Side-chain substitutions in a nanobody modeled against a FAS1-like dehydratase domain

The site considered here asks a binder to cover nonpolar side chains on neighboring helices while accommodating the polar and charged groups around them. Burying hydrocarbon is generally favorable, but only if the surfaces fit and polar groups keep a partner or access to water. The target is a FAS1-like dehydratase domain-containing protein from Chloroflexota. All structures are computed, so every effect on binding is a prediction rather than a measurement.

Target sequence: MNNSLTQDQPGKIYGPYDVSVSKSQSDEYCRIFGISPRRSLPPLIYVAFALTKLINELGIISKDFETIHGGQEVKWHKPVTPGEKITAKCKLKSNIERKKIRFASITVEYISGNDTIGKSTTVIIIKQG

Starting nanobody: QVQLQESGGGLVQPGGSLTLSCAASGYTDRIDIMGWFRQAPGKENEGVAAIKIATGSTTYADSVKGRFTISRDNAKDTVYLRMNSLKPEDTAIYYCASIIINEYGDPYSPYWGQGTQVTVSS

This is the structural model for those sequences.
Amino acid sequence: MNNSLTQDQPGKIYGPYDVSVSKSQSDEYCRIFGISPRRSLPPLIYVAFALTKLINELGIISKDFETIHGGQEVKWHKPVTPGEKITAKCKLKSNIERKKIRFASITVEYISGNDTIGKSTTVIIIKQG
Amino acid sequence: QVQLQESGGGLVQPGGSLTLSCAASGYTDRIDIMGWFRQAPGKENEGVAAIKIATGSTTYADSVKGRFTISRDNAKDTVYLRMNSLKPEDTAIYYCASIIINEYGDPYSPYWGQGTQVTVSS
């Protein structure tokens, strides 16, 4: 099984994904990870949920290749209350192969209602094995 | 910049054991907390266990208490998740994550791994 990135071109959209978090789920996450209770959720929770769903859709966890998370940047504009409906729209920004190593950059836009509330950019590195 | 690499996933029978590893590399000196979360098909993402790097203090989700143990080898910048008495409900992709504290004291988690599959099935 080939991963889906081998044929995808910059500009391709993935999702949108539902990444909403209930208050109880947020409280448990913060308790486990030692994050002080807050009125709004830390952006990490939404970035993590979006990346998880994207990775599952792309099928890039496989015995056929090695996949490495090469880093990410996050810009968050507005706080989010627990229970608010949030969706993540992912776009392939770049997808370059050099010497059997693929470097993909994916931007994610986090949306509540009509508002973009944050963005992230994730670099994924895939080695064919 | 921090890179996280998980390993140790696999297929195991109910009641069996596995140990996951997460190796951190790069600028690891600001890592405050390392931990695990998991994603099962059709279920919400769930925190599993975390360890505070400076103190060794651990925290667990109720669903895994008494069965899972998180530990750290400070010399290797590696955390381990020992999973005993595994159940089919533990089937998921397990992701390692780190929490760093910036110079202003705000928690930030820019890094997590690509995941390792754990399947508990006969």
């Amino acid at each position: 099984m080939n991963n889906s990135l081998t044929q995808d071109q910059p500009g391709k959209i993935y999702g949108p994904y539902d990444v909403s978090v209930s208050k109880s789920q947020s409280d448990e996450y913060c308790r486990i990870f030692g994050i002080s209770p807050r009125r709004s959720l830390p952006p990490l929770i939404y970035v993590a949920f979006a990346l998880t769903k994207l990775i599952n859709e792309l099928g890039i966890i496989s015995k056929d290749f090695e996949t490495i998370h090469g880093g990410q940047e996050v810009k968050w504009h507005k706080p989010v209350t627990p229970g608010e409906k949030i969706t993540a729209k992912c776009k392939l920004k770049s997808n370059i192969e050099r010497k059997k190593i693929r470097f993909a950059s994916i931007t994610v836009e986090y949306i509540s209602g009509n508002d973009t509330i944050g963005k992230s950019t994730t670099v994924i590195i895939i080695k064919q094995g | 910049q921090v890179q996280l690499q998980e390993s140790g996933g696999g297929l195991v029978q109910p009641g069996g054991s596995l140990t996951l590893s997460c190796a951190a590399s790069g600028y690891t000196d600001r890592i405050d907390i390392m931990g695990w979360f998991r994603q099962a098909p059709g279920k919400e993402n769930e925190g599993v266990a975390a360890i505070k790097i400076a103190t060794g203090s651990t925290t667990y989700a109720d669903s895994v208490k008494g069965r899972f143990t998180i530990s750290r080898d400070n010399a290797k910048d590696t955390v381990y998740l020992r999973m005993n008495s595994l159940k089919p409900e533990d089937t998921a992709i397990y992701y390692c994550a780190s929490i760093i504290i910036n110079e202003y004291g705000d928690p930030y988690s820019p890094y997590w791994g690509q995941g390792t599959q754990v399947t508990v099935s006969s």

Numbering is sequential along each chain and follows no antibody scheme. Substitutions are always in the binder. Each step is compared with the baseline, the best design so far, which is initially the starting nanobody.

Step 1 makes P110F in CDR3, where the proline forms a backbone hydrogen bond with target Q72. Predicted binding is essentially unchanged, and the baseline stays. The phenylalanine rests against target L44, but the hydrogen bond disappears and binder S109 loses its own contact with L44. The gain and losses may roughly cancel.

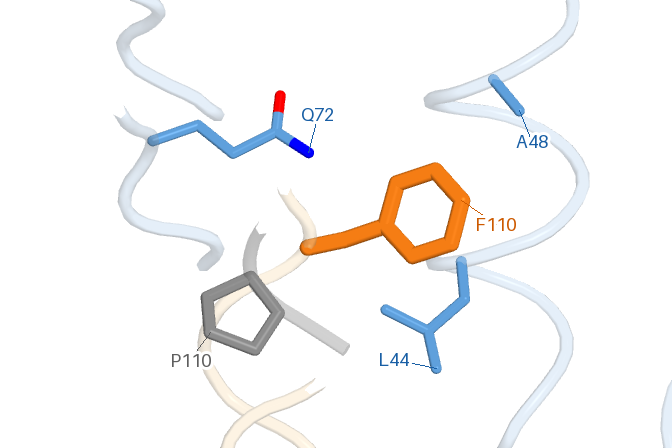
P110F with target L44, A48 and Q72; in the close-ups, old side chains are gray, new ones orange and target residues blue. Throughout, dashed lines are the polar contacts of just the one model drawn; the discussion ignores those that don't recur across predictions.

Step 2 pairs A50V in CDR2 with Y108L in CDR3. The alanine lies against target I32 and F33, while the tyrosine has no consistent contact. The variant underperforms in silico and is discarded. It has no reliably modeled placement on the target. A branched side chain may crowd position 50, although Y108L could also be responsible.

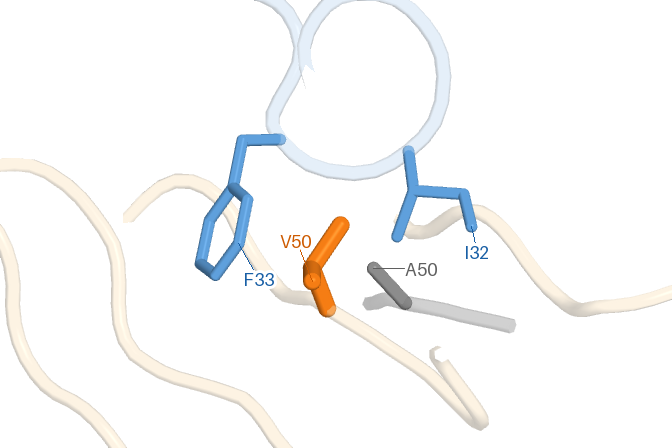
A50V with target I32 and F33.

Step 3 tests P107A, replacing a CDR3 proline that touches target I35. Predicted binding is about unchanged, so the proline is retained. Alanine still reaches I35, while a backbone hydrogen bond between binder N45 and target Q25 is lost. The proline ring itself seems dispensable for the I35 contact.

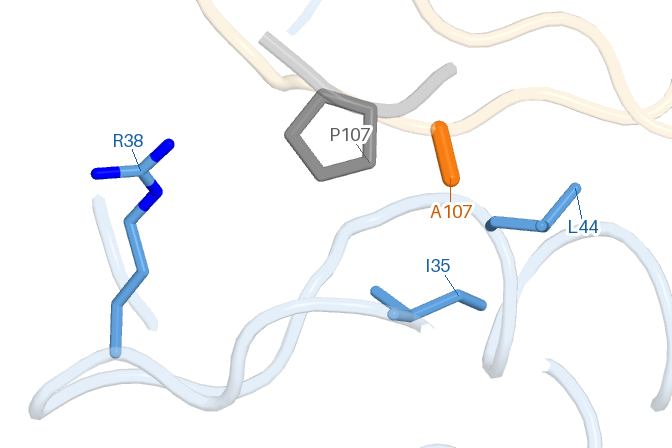
P107A with target I35, R38 and L44.

Step 4 combines G35R, P107L, S109D and P110G. G35, in CDR1, only grazes target F33, and the other three meet target I35, L44 and Q72, respectively. Predicted binding is reduced, and the set is dropped. The model gives no dependable binding geometry. Placing charges beside the nonpolar F33 and L44 could be costly, as could loosening the loop with glycine, but these effects cannot be separated.

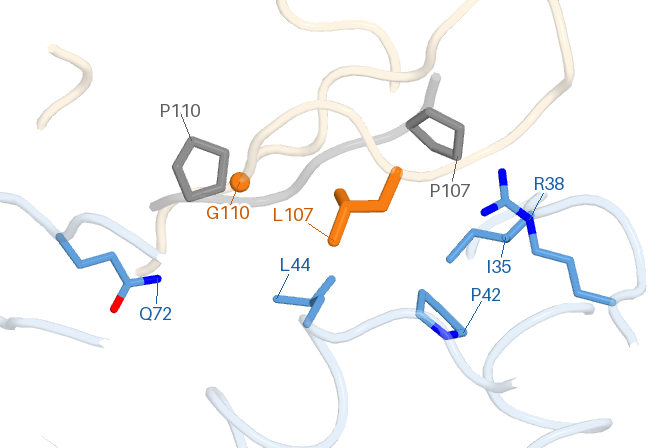
P107L and P110G, laid onto the baseline pose, with target I35, R38, P42, L44 and Q72.

Step 5 introduces I33T, G35I, T59I and S109G. Binder I33 in CDR1 sits against target F33, which G35 brushes; T59 in CDR2 meets target I32, and S109 meets L44. This design underperforms in silico and is set aside. Its position on the target is uncertain, leaving no contacts to interpret. Added bulk at 35 or 59 and lost packing at 33 or 109 are all possible causes.

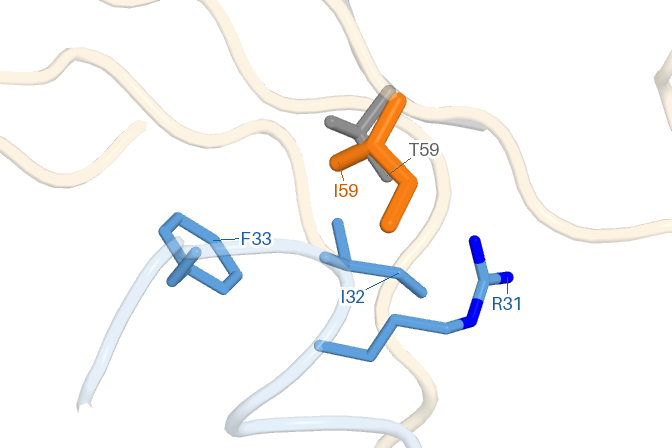
T59I, laid onto the baseline pose, with target R31, I32 and F33.

Step 6 comprises I33Q, P107W, S109V and Y111N. The original residues touch target F33, I35, L44 and, marginally, Q72, in that order. The result is reduced predicted binding, and nothing is kept. No convincing complex emerges. Tryptophan may be too large for position 107, though any of the accompanying substitutions could contribute.

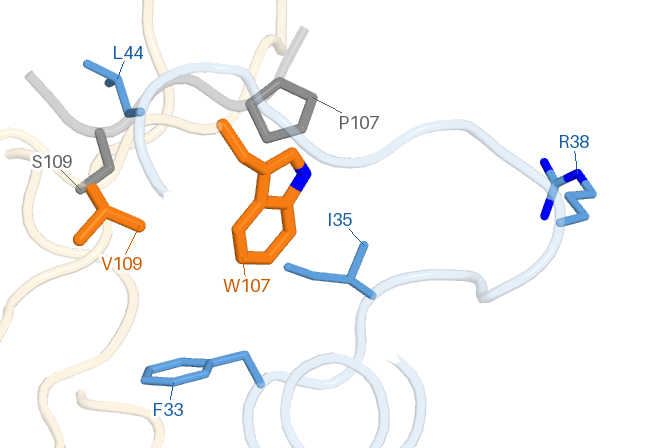
P107W and S109V with target F33, I35, R38 and L44.

In step 7, A50N and S109D alter the residues facing target I32 and F33 and target L44, respectively. Predicted binding is reduced, leaving the baseline in place. The variant cannot be positioned with confidence. An amide and a carboxylate would give up water to sit against these nonpolar side chains and get no hydrogen bonds from them in return, a plausible penalty.

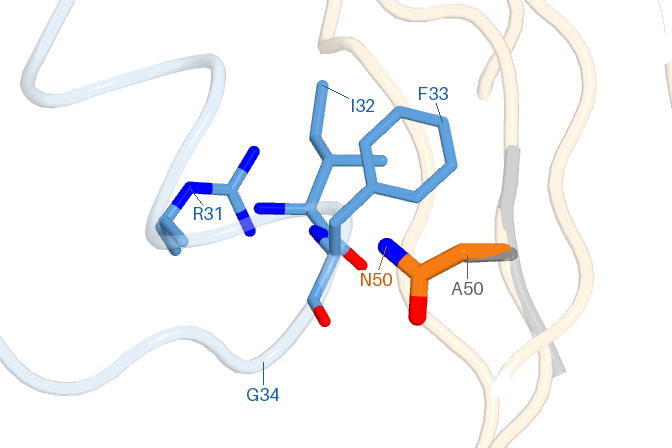
A50N, laid onto the baseline pose, with target R31, I32, F33 and G34.

Step 8 takes the same positions, with their contacts to target I32, F33 and L44, and makes A50V and S109W. The pair underperforms in silico and is not adopted. The pose is again unreliable. Since both polar and nonpolar pairs fare poorly, limited space may matter at one or both positions.

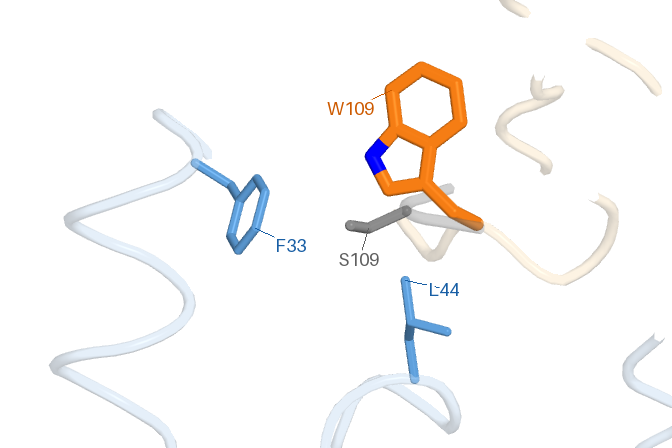
S109W with target F33 and L44.

Step 9 brings together I33M, A50I, T59F and S109F. The first three positions cover target I32 and F33, and the fourth touches L44. Predicted binding is reduced, so the baseline stands. With no trustworthy pose, the cause is unresolved, but the result suggests that adding hydrophobic volume is insufficient without a matching shape.

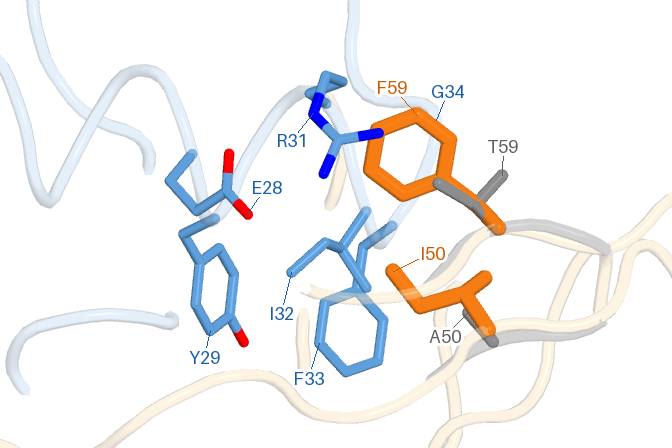
T59F and A50I, laid onto the baseline pose, with target E28, Y29, R31, I32, F33 and G34.

Step 10 applies I33R, Y108Q, S109T and Y111L. Beforehand, binder I33 contacts target F33, Y108 has no regular partner, S109 contacts L44 and Y111 skims Q72. Predicted binding is broadly unchanged, and the substitutions are not carried forward. The arginine lies on target F33 and G34 and hydrogen-bonds to the G34 backbone. T109 now meets target Q72, L111 meets G71, and Q108 remains unengaged. Binder D106 gains a salt bridge with target R38, while the N45 bond to target Q25 is lost. Arginine is probably tolerated because its hydrocarbon stem can cover F33 while its tip finds a polar partner.

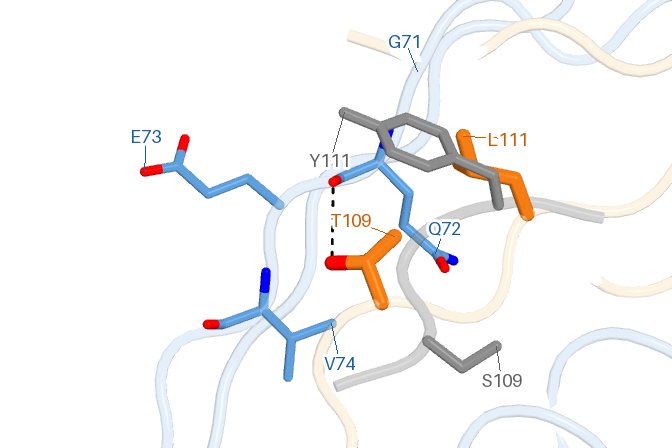
S109T and Y111L with target G71, Q72, E73 and V74, the baseline binder laid onto the new pose.

Step 11 makes P110Y at the proline whose backbone bonds to target Q72. With predicted binding nearly unchanged, the baseline is retained. The tyrosine covers target L44 and A48, binder Q3 meets target I68, and the salt bridge from binder D106 to target R38 appears. However, the Q72 bond, the N45 bond to target Q25 and the S109 contact with target L44 are lost. As in step 1, the ring appears to exchange one set of interactions for another.

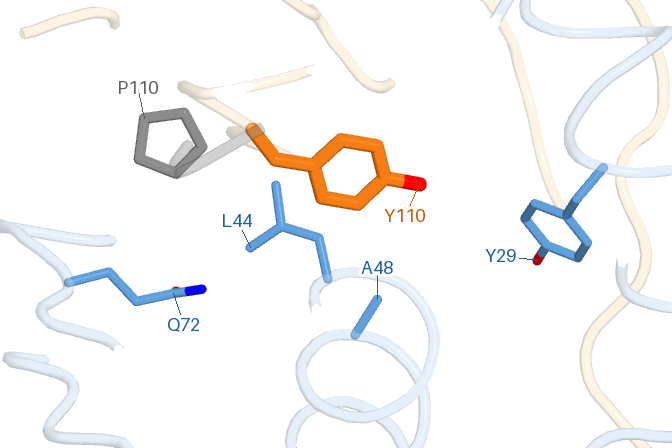
P110Y with target Y29, L44, A48 and Q72.

Step 12 consists of A50F, P107Y, P110Y and Y111L. A50 touches target I32 and F33, P107 touches I35, P110 bonds to Q72 and Y111 barely reaches it. The combination underperforms in silico and is discarded. No well-defined pose is obtained. Because P110Y is tolerated alone and Y111L in step 10, suspicion falls on the rings at 50 and 107, without proof against either.

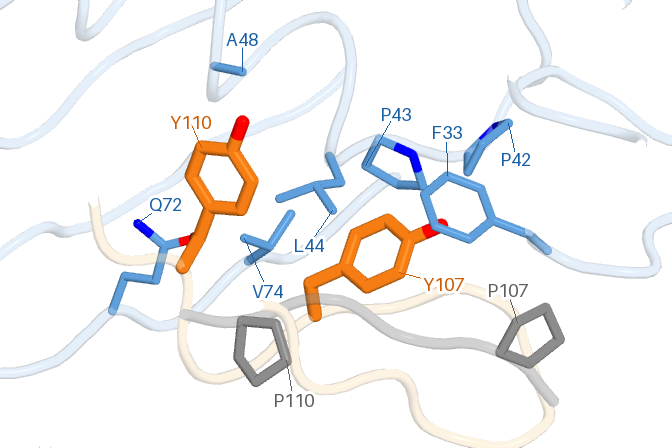
P110Y and P107Y with target F33, P42, P43, L44, A48, Q72 and V74.

Step 13 makes I99L, Y104D, Y108E and P110F, all in CDR3. I99 contacts target F33, neither tyrosine has a steady partner, and P110 bonds to target Q72. Predicted binding is improved, and this design becomes the baseline. L99 reaches both target F33 and I35, and F110 covers L44 and A48 while preserving the backbone bond to Q72. D104 lightly touches target S36 and R38, whereas E108 has no consistent contact. Binder G105 forms a backbone-to-backbone hydrogen bond with target S36, and D106 pairs with R38; the N45 bond to target Q25 and the S109 contact with target L44 are lost. P110F alone was neutral, and the salt bridge has appeared before without benefit, so the gain may reflect a better fit of the loop as a whole.

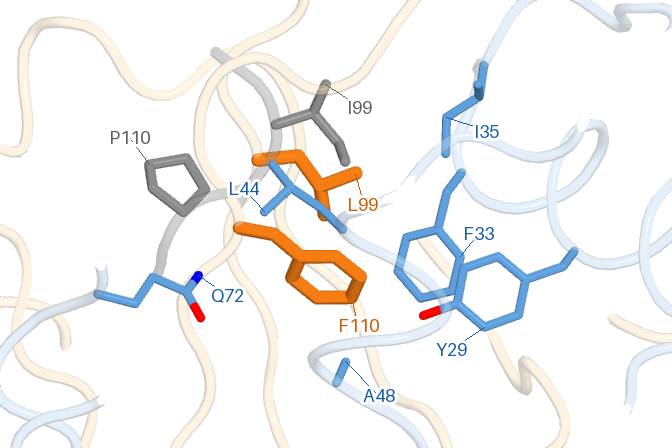
P110F and I99L with target Y29, F33, I35, L44, A48 and Q72.

Step 14 introduces D29Y and I33V into CDR1 of this baseline, where D29 has no stable contact and binder I33 touches target F33 and G34. The variant outperforms the baseline in silico, and both substitutions are kept. Valine holds only the F33 contact, and Y29 of the binder finds no steady partner. Binder K65 is no longer close to target R31, which may relieve repulsion between positive charges. The local contacts do not otherwise explain the gain, and neither substitution is tested alone.

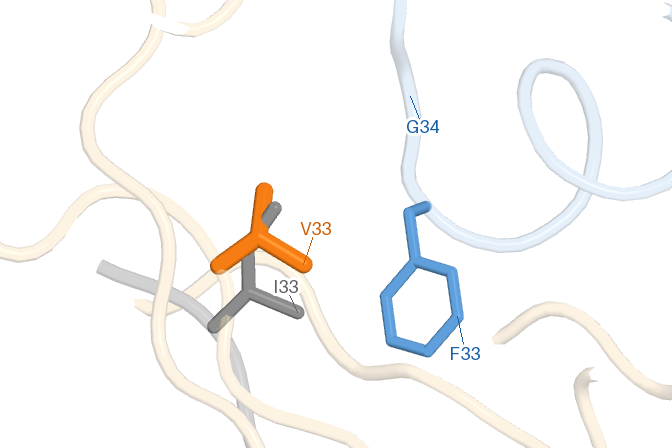
I33V with target F33 and G34.

Step 15 makes P107L, at a proline that now touches target I35 and P42. Predicted binding is greatly improved, and the substitution is adopted. Leucine keeps those contacts and extends to target L44 and I45. Binder I101 gains a contact with target G34, while F110 gives up L44. Leucine probably fills a nonpolar hollow that proline only partly occupies. The same substitution was part of the underperforming step 4, where its companions or the different baseline may have masked its value.

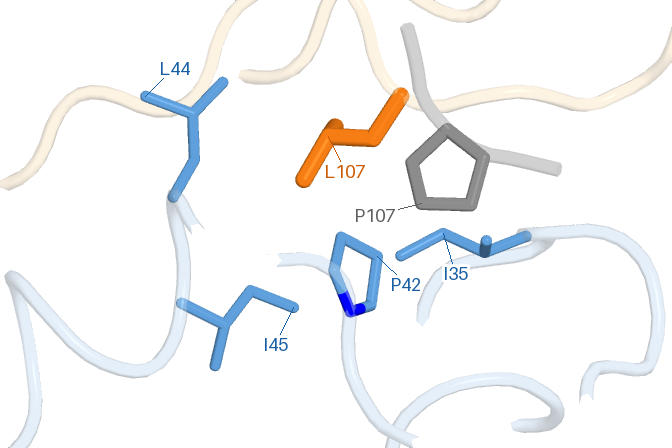
P107L with target I35, P42, L44 and I45.

The best design overall carries D29Y, I33V, I99L, Y104D, P107L, Y108E and P110F. It far outperforms the starting nanobody in silico, although its modeled interface is only moderately confident.

Final nanobody: QVQLQESGGGLVQPGGSLTLSCAASGYTYRIDVMGWFRQAPGKENEGVAAIKIATGSTTYADSVKGRFTISRDNAKDTVYLRMNSLKPEDTAIYYCASLIINEDGDLESFYWGQGTQVTVSS

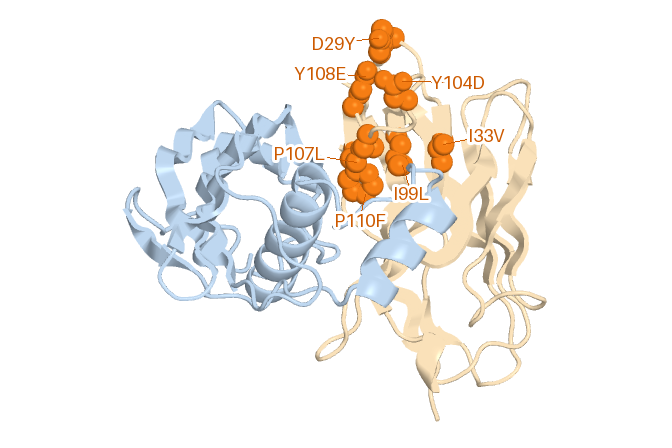
The final complex, with the target in pale blue, the binder in pale orange and side chains that differ from the start as orange spheres.

For this target, the predictions favor fitted nonpolar side chains bordered by polar interactions. The clearest preference is for leucine at binder position 107, against target I35, P42, L44 and I45. Binder V33, A50 and L99 cover target F33, and F110 lies on I45 and A48. The framework also contributes, with F37 and Y95 against target T52 and W112 against V47, A48, L51 and H69, though these positions are never varied. At the rim, the favored design has acidic D106 opposite target R38 and backbone hydrogen bonds to target R31, S36, H69 and Q72.

The predictions argue against enlarging A50, placing an aromatic residue at 107, or putting aspartate or a large ring at 109, where serine and threonine are tolerated. These cautions are tentative, because each comes from variants with several substitutions.